# Shaping a minibinder against a DUF1436 family protein

Target, a DUF1436 family protein from Pseudomonadota: MDMQKFAPHAIVYSNDRFYKISSQAVALIIIGDPDGVRLFLPPDESDEVLGRAVRQALAASKAVPREYVSQLINSGELKRKGEEENSLMMKKFGYANKRTLYKSMKFCSVSVISEGIEFQPTHRKGLSGYTVRTDLDLIPVIVPDTASDMELGLALREAFARCT

Starting binder, 63 residues: MSKKERIKKKQKLIDELKDDLDKRGLSLELDDNGIVTLKIKDQPTYFKVNDIEEFHKFIKENQ

The site spans a hydrophobic target loop (L28 to I31), a helical stretch (R66 to E83) and a patch around target F107 and Y130. The binder meets it with two helices, two strands and a long central loop running through position 50. Every structure and binding outcome here is computed, and none is measured.

Each trial is compared with the baseline, the best design so far. Target residues are marked as such, and all others belong to the binder.

## The central loop and flanking helices

Trial 1. Is T45->L predicted to strengthen or weaken binding?

Prediction: It weakens binding greatly, and the baseline stays. In the central loop, T45 grazes target Y13, G129 and Y130, while leucine grazes target Y13, L78 and G82. Both K39 and P44 lose contact with target Y130, suggesting that the larger side chain unsettles the loop.

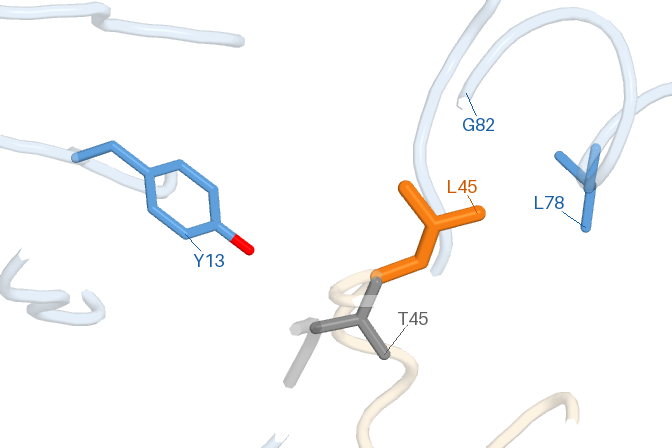
T45->L beside target Y13, L78 and G82, with the old side chain gray, the new one orange and target residues blue. In every panel, a dashed line is a polar contact in that particular model; a bond that most other predictions lack is treated as absent in the text.

Trial 2. Are R24->A, D42->F and F58->W expected to harm or help the complex?

Prediction: They harm it badly and are dropped. In the first helix, alanine gives up packing on target I73 and a hydrogen bond to target N74. F42 loses a backbone hydrogen bond to target K98, and W58, in the second helix, trades target R66 and V69 for target I73. Any of these could contribute.

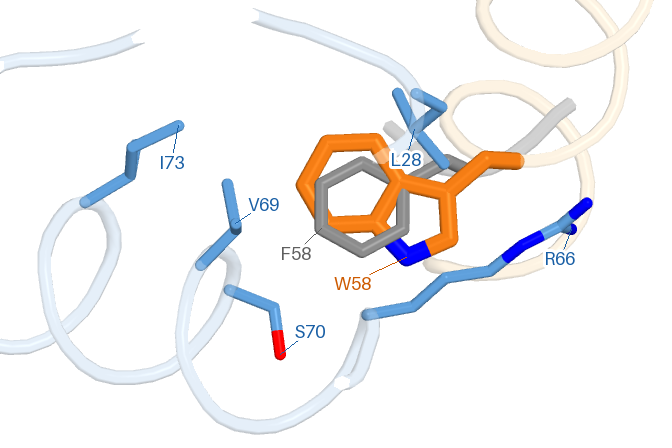
F58->W with target L28, R66, V69, S70 and I73.

Trial 3. Do K39->W, P44->W and N62->R reduce predicted affinity?

Prediction: Yes, sharply, so the baseline holds. On the second strand, W39 replaces a hydrogen bond to the target Y130 backbone with packing. W44 bonds to the target L127 backbone but leaves target Y130, as does Y46. R62 gains a hydrogen bond to target N74 while R24 loses its own. The new contacts apparently fail to repay those displaced.

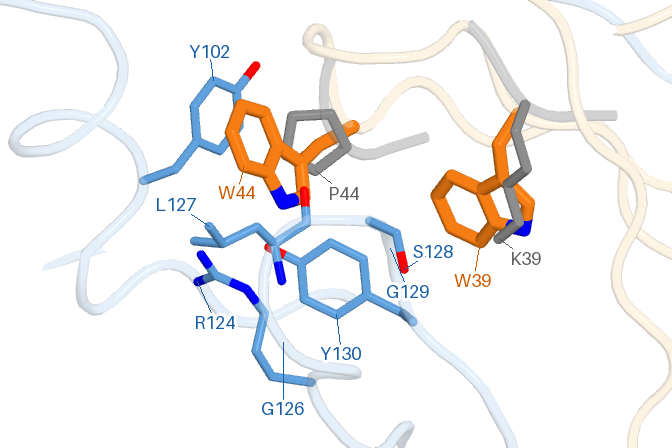
P44->W and K39->W with target Y102, L127, G129 and Y130.

Trial 4. In modelled binding, is I40->V with Q43->I an improvement or a regression?

Prediction: An improvement, and both edits enter the baseline. V40 still rests on target L78 and K79. I43 keeps the packing on target G82 and E83 but sheds a hydrogen bond to the target K79 backbone. Target K79 now bonds to the K41 backbone and forms a salt bridge with D42, and I59 reaches target I73. Together, the edits may seat the loop better.

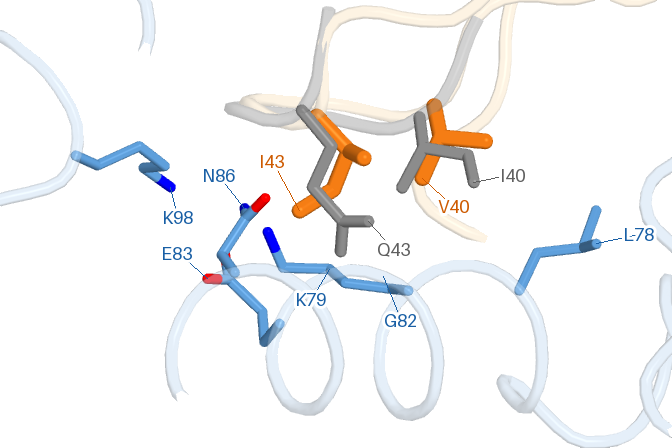
Q43->I and I40->V with target L78, K79, G82 and E83.

## The first strand and the loops

Trial 5. Up, down or flat: predicted binding after R24->K, E29->R and D31->P?

Prediction: Far down, and none is kept. The complex has no reliable modelled arrangement, so its contacts are unknown. Arginine might repel target K125, the salt-bridge partner of E29, and proline might distort the first strand.

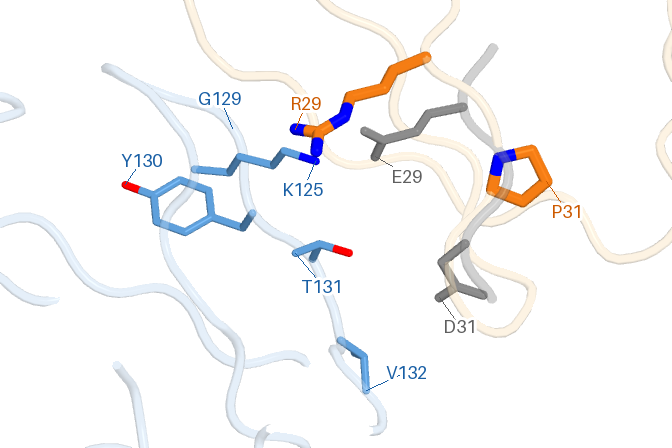
E29->R and D31->P with target K125, T131 and V132.

Trial 6. Are V40->I, I43->H and F47->P predicted to strengthen or weaken binding?

Prediction: They weaken it greatly and are discarded. H43 adds hydrogen bonds to the backbone of target L78 and G82, but I40 leaves target K79. Where F47 covers target I29, I31 and G32, proline reaches only target I31. Losing the ring from this hydrophobic surface is one plausible cost.

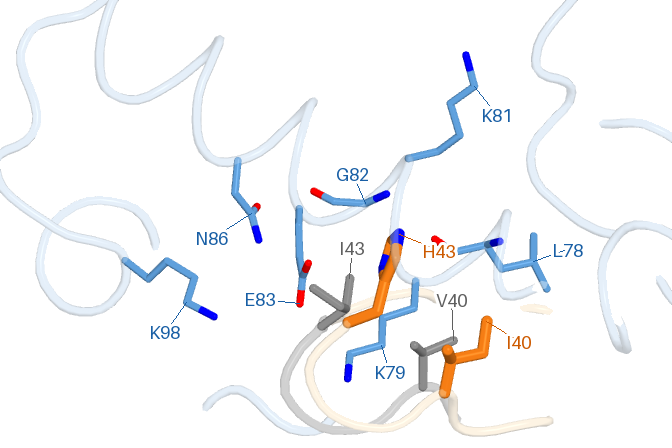
I43->H and V40->I with target L78, K79, G82 and E83.

Trial 7. Is N33->S expected to harm or help the complex?

Prediction: Neither; it is roughly neutral and is not adopted. Both small polar side chains only brush target V132 and T134, so this loop position seems peripheral.

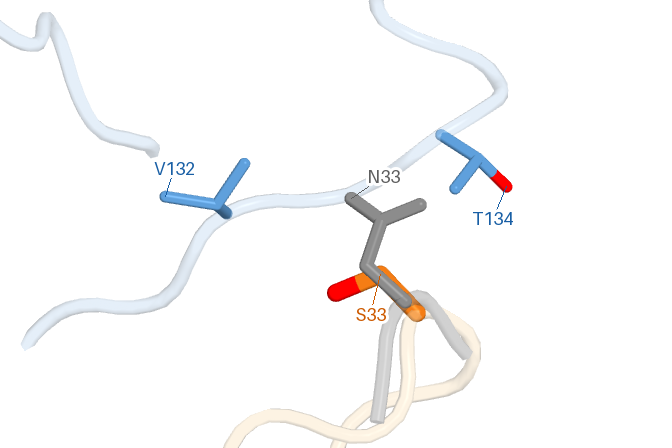
N33->S with target V132 and T134.

Trial 8. Does N50->Q reduce predicted affinity?

Prediction: No, it raises it, and Q50 joins the baseline. Both amide residues bond to the target A27 backbone, pair backbone to backbone with target L28, and pack against target L28 and I30. Elsewhere, F47 gains target L78. The extra methylene may ease the loop's fit, but the unchanged local contacts do not explain the gain.

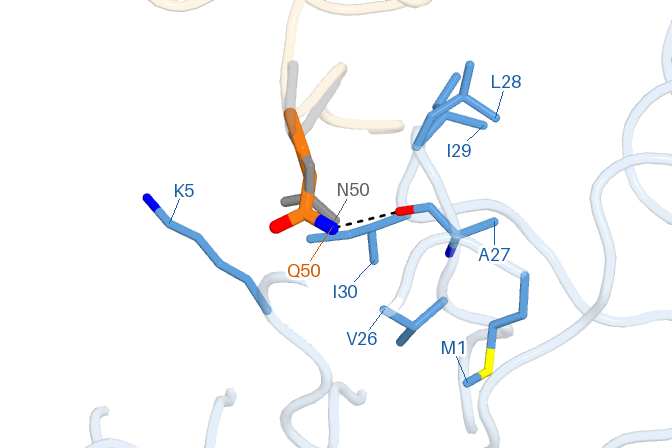
N50->Q with target A27, L28 and I30.

## Along the target's helical stretch

Trial 9. In modelled binding, is L26->F an improvement or a regression?

Prediction: Neither; it performs on par, and L26 stays. On the first strand, phenylalanine keeps target I73 and adds target L78. However, V40 loses target L78 and R24 stops packing on target I73 and N74, so the changes may cancel.

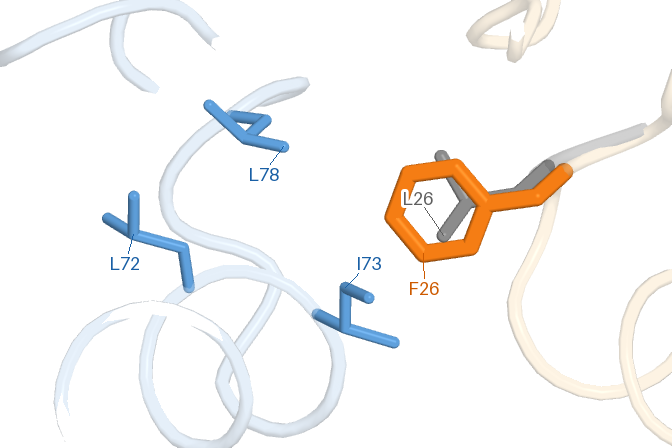
L26->F with target L72, I73 and L78.

Trial 10. Up, down or flat: predicted binding after D42->N and N62->D?

Prediction: Flat, leaving the baseline unchanged. Uncharged N42 loses the salt bridge to target K79 but keeps its backbone bond to target K98. On the second helix, D62 turns glancing contacts with target S70 and N74 into hydrogen bonds. These effects may offset each other, or both may be small.

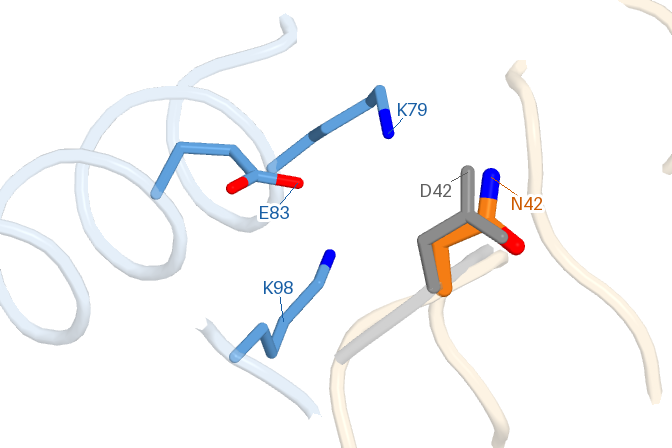
D42->N with target K79, E83 and K98.

Trial 11. Are L26->Y and I59->L predicted to strengthen or weaken binding?

Prediction: Neither; binding stays about the same, and the pair is set aside. Tyrosine retains packing on target I73 and adds a hydrogen bond to its backbone, while L59 and R24 no longer pack there. This looks like an even trade.

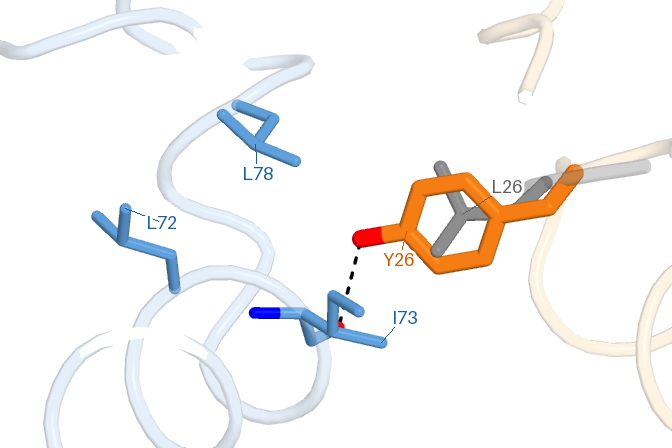
L26->Y with target L72, I73 and L78.

## The second strand and central loop

Trial 12. Are V40->K, Y46->S and I59->L expected to harm or help the complex?

Prediction: They harm it severely and are rejected. K40 loses the packing on target L78 and K79, S46 that on target F107 and Y130, and L59 that on target I73. A charged side chain and a tiny polar one are probably poor replacements for these nonpolar surfaces.

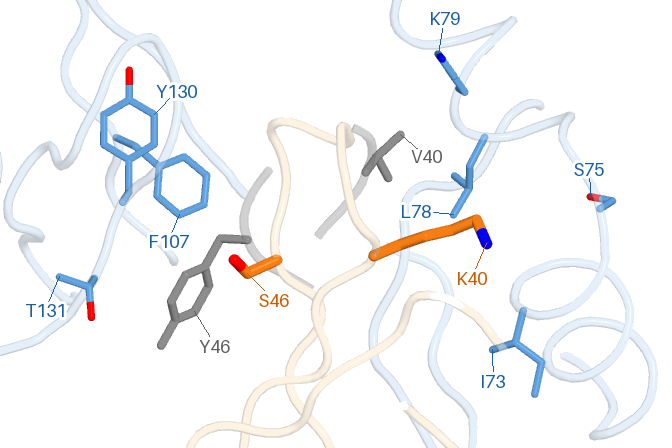
Y46->S and V40->K with target L78, K79, F107 and Y130.

Trial 13. Do F47->P, Q50->N and I52->L reduce predicted affinity?

Prediction: Yes, greatly, and the baseline stands. Proline forfeits the ring's contacts with target I29, I31, G32 and L78. N50 keeps its contacts but undoes a favorable edit, and position 52 has no stable target contact either way. Both trials containing P47 fare poorly, though neither isolates it.

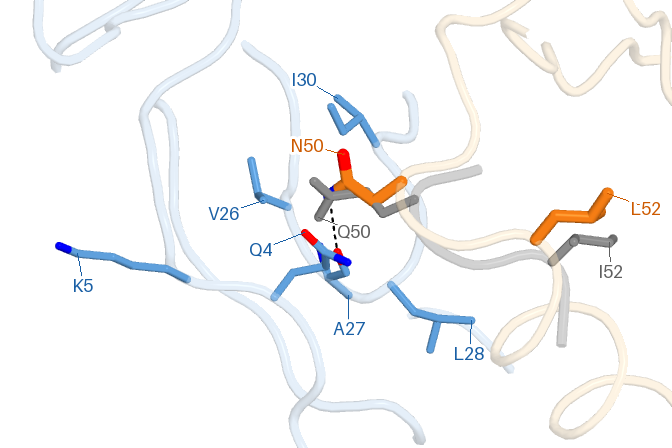
Q50->N and I52->L with target A27, L28 and I30.

Trial 14. In modelled binding, is D42->G an improvement or a regression?

Prediction: Neither; it roughly matches the baseline, which keeps D42. Glycine preserves the backbone hydrogen bond to target K98, while the salt bridge to target K79 and the F47 contact with target L78 disappear. That salt bridge therefore seems dispensable.

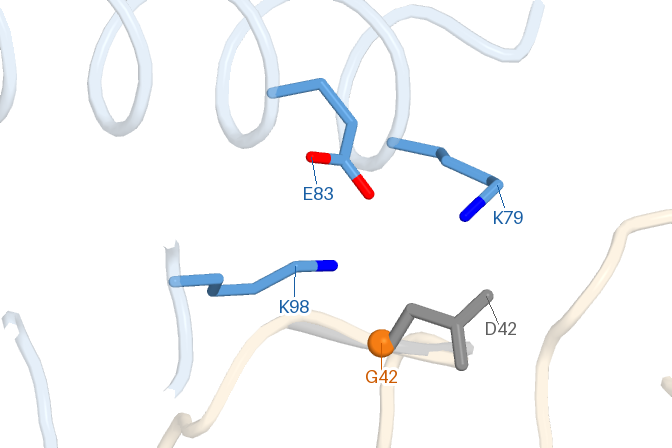
D42->G with target K79, E83 and K98.

Trial 15. Up, down or flat: predicted binding after E29->Q, L38->I and Y46->L?

Prediction: Far down, so none carries forward. Neutral Q29 loses the salt bridge to target K125. I38 still meets target I29, although F47 no longer does, and L46 keeps target F107 and Y130 while adding target T131. The lost charge pair is a suspect, but altered side-chain shapes may also matter.

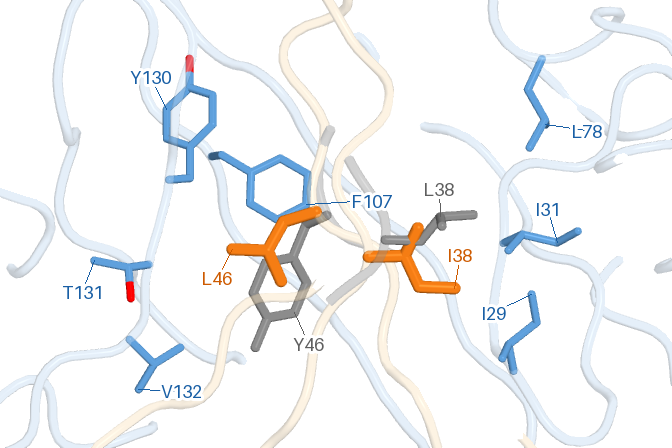
Y46->L and L38->I with target I29, F107, Y130 and T131.

## The helices and neighboring loops

Trial 16. Are G25->N, L26->F and N62->Q predicted to strengthen or weaken binding?

Prediction: They strengthen it, and all three enter the baseline. Loop residue N25 packs against target K79, where glycine has no stable contact. F26 adds target L78 to its contact with target I73, and Q62 hydrogen-bonds to target S70 and N74, which asparagine only skims. L26->F alone is neutral in trial 9, so the gain presumably needs at least one of its companions.

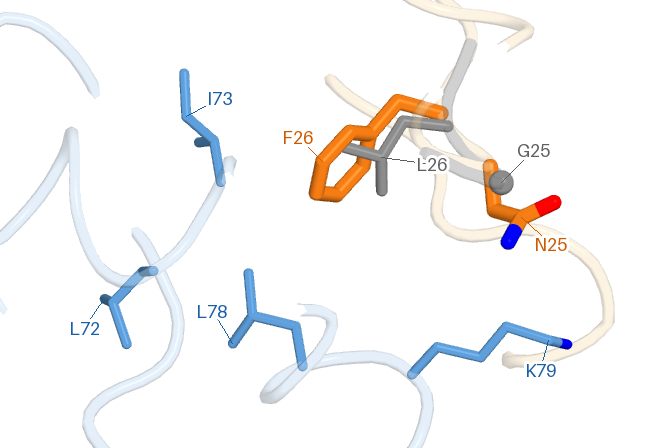
L26->F and G25->N with target L72, I73, L78 and K79.

Trial 17. Are K39->F, P44->I and Y46->M expected to harm or help the complex?

Prediction: They harm it and are left out. F39 lies against target G129 but lacks lysine's hydrogen bond to the target Y130 backbone. I44 packs more widely, adding target M105 and Y130 among others. M46 keeps target F107 but loses target S109 and a backbone bond to target Q24. Broader packing apparently does not compensate.

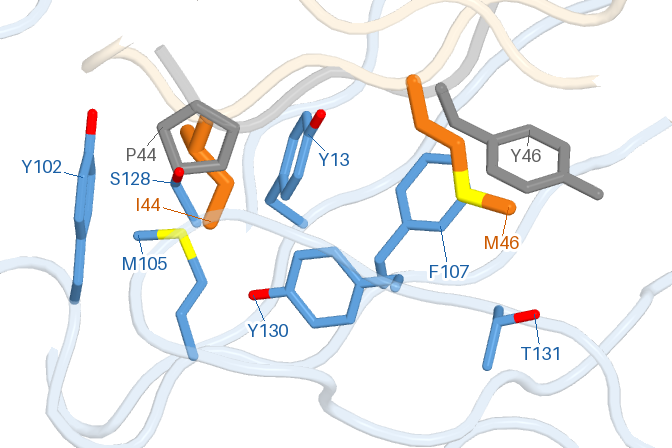
Y46->M and P44->I with target Y13, Y102, M105, F107 and Y130.

Trial 18. Do R24->L, Q50->T and F55->L reduce predicted affinity?

Prediction: Yes, and the baseline is retained. L24 loses the hydrogen bond to target N74 and only grazes target I73. T50 still hydrogen-bonds to the target loop but stops packing on target L28. L55 meets target L28 and I29 as before, with a smaller side chain. No single edit can be blamed.

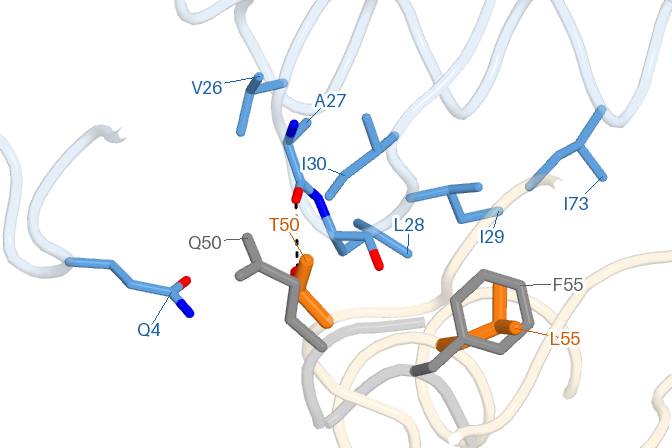
Q50->T and F55->L with target A27, L28, I29 and I30.

Trial 19. In modelled binding, is K39->A with I43->R an improvement or a regression?

Prediction: A regression, and neither edit is kept. Alanine loses the bond to the target Y130 backbone. R43 forms a salt bridge with target E85, but leaves target E83 and nears the like-charged target K20. Backbone bonds from K41 and D42 to target K79 and K98 also vanish, suggesting a shifted loop.

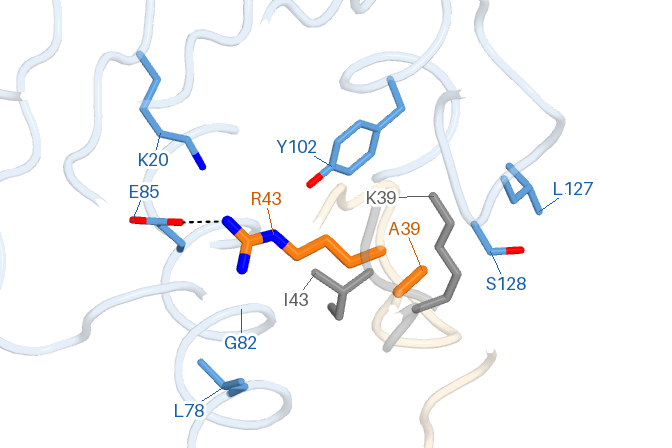
I43->R and K39->A with target K20, G82 and E85.

## The whole interface

The best design comes from trial 16 and carries G25->N, L26->F, I40->V, Q43->I, N50->Q and N62->Q. Its predicted binding is far better than the starting binder's, and its interface is modelled with confidence.

Final sequence: MSKKERIKKKQKLIDELKDDLDKRNFSLELDDNGIVTLKVKDIPTYFKVQDIEEFHKFIKEQQ

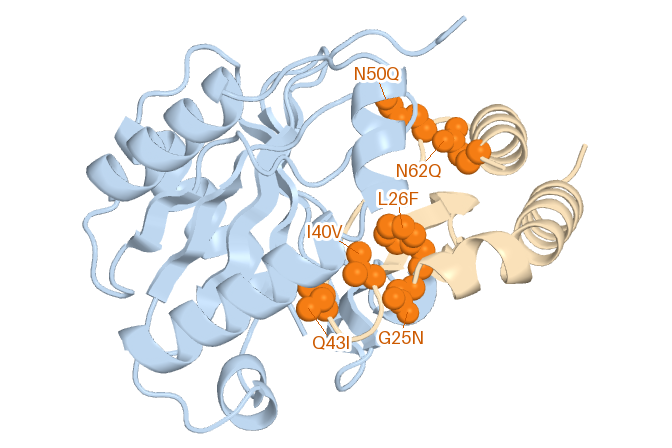
The final complex, with the target pale blue, the binder pale orange and side chains that differ from the start as orange spheres.

The predictions favor hydrophobic cover for the target's L28 to I31 loop, supplied by L38, F47, V49, F55 and F58, with glutamine at 50 bonding to the target backbone. Along the helical stretch, they favor the compact, branched pair V40 and I43, and the combination of N25, aromatic F26 and hydrogen-bonding Q62.

They also favor keeping P44, aromatic Y46 and the polar links from R24 to target N74, E29 to target K125 and K39 to the target Y130 backbone, although that evidence comes from combined edits. Positions 33 and 42 tolerate the small replacements tried. The predictions argue against leucine at 45 and, less directly, against proline at 47, positive charge at 29, 40 or 43, and bulky rings at 39 that replace a hydrogen bond with packing.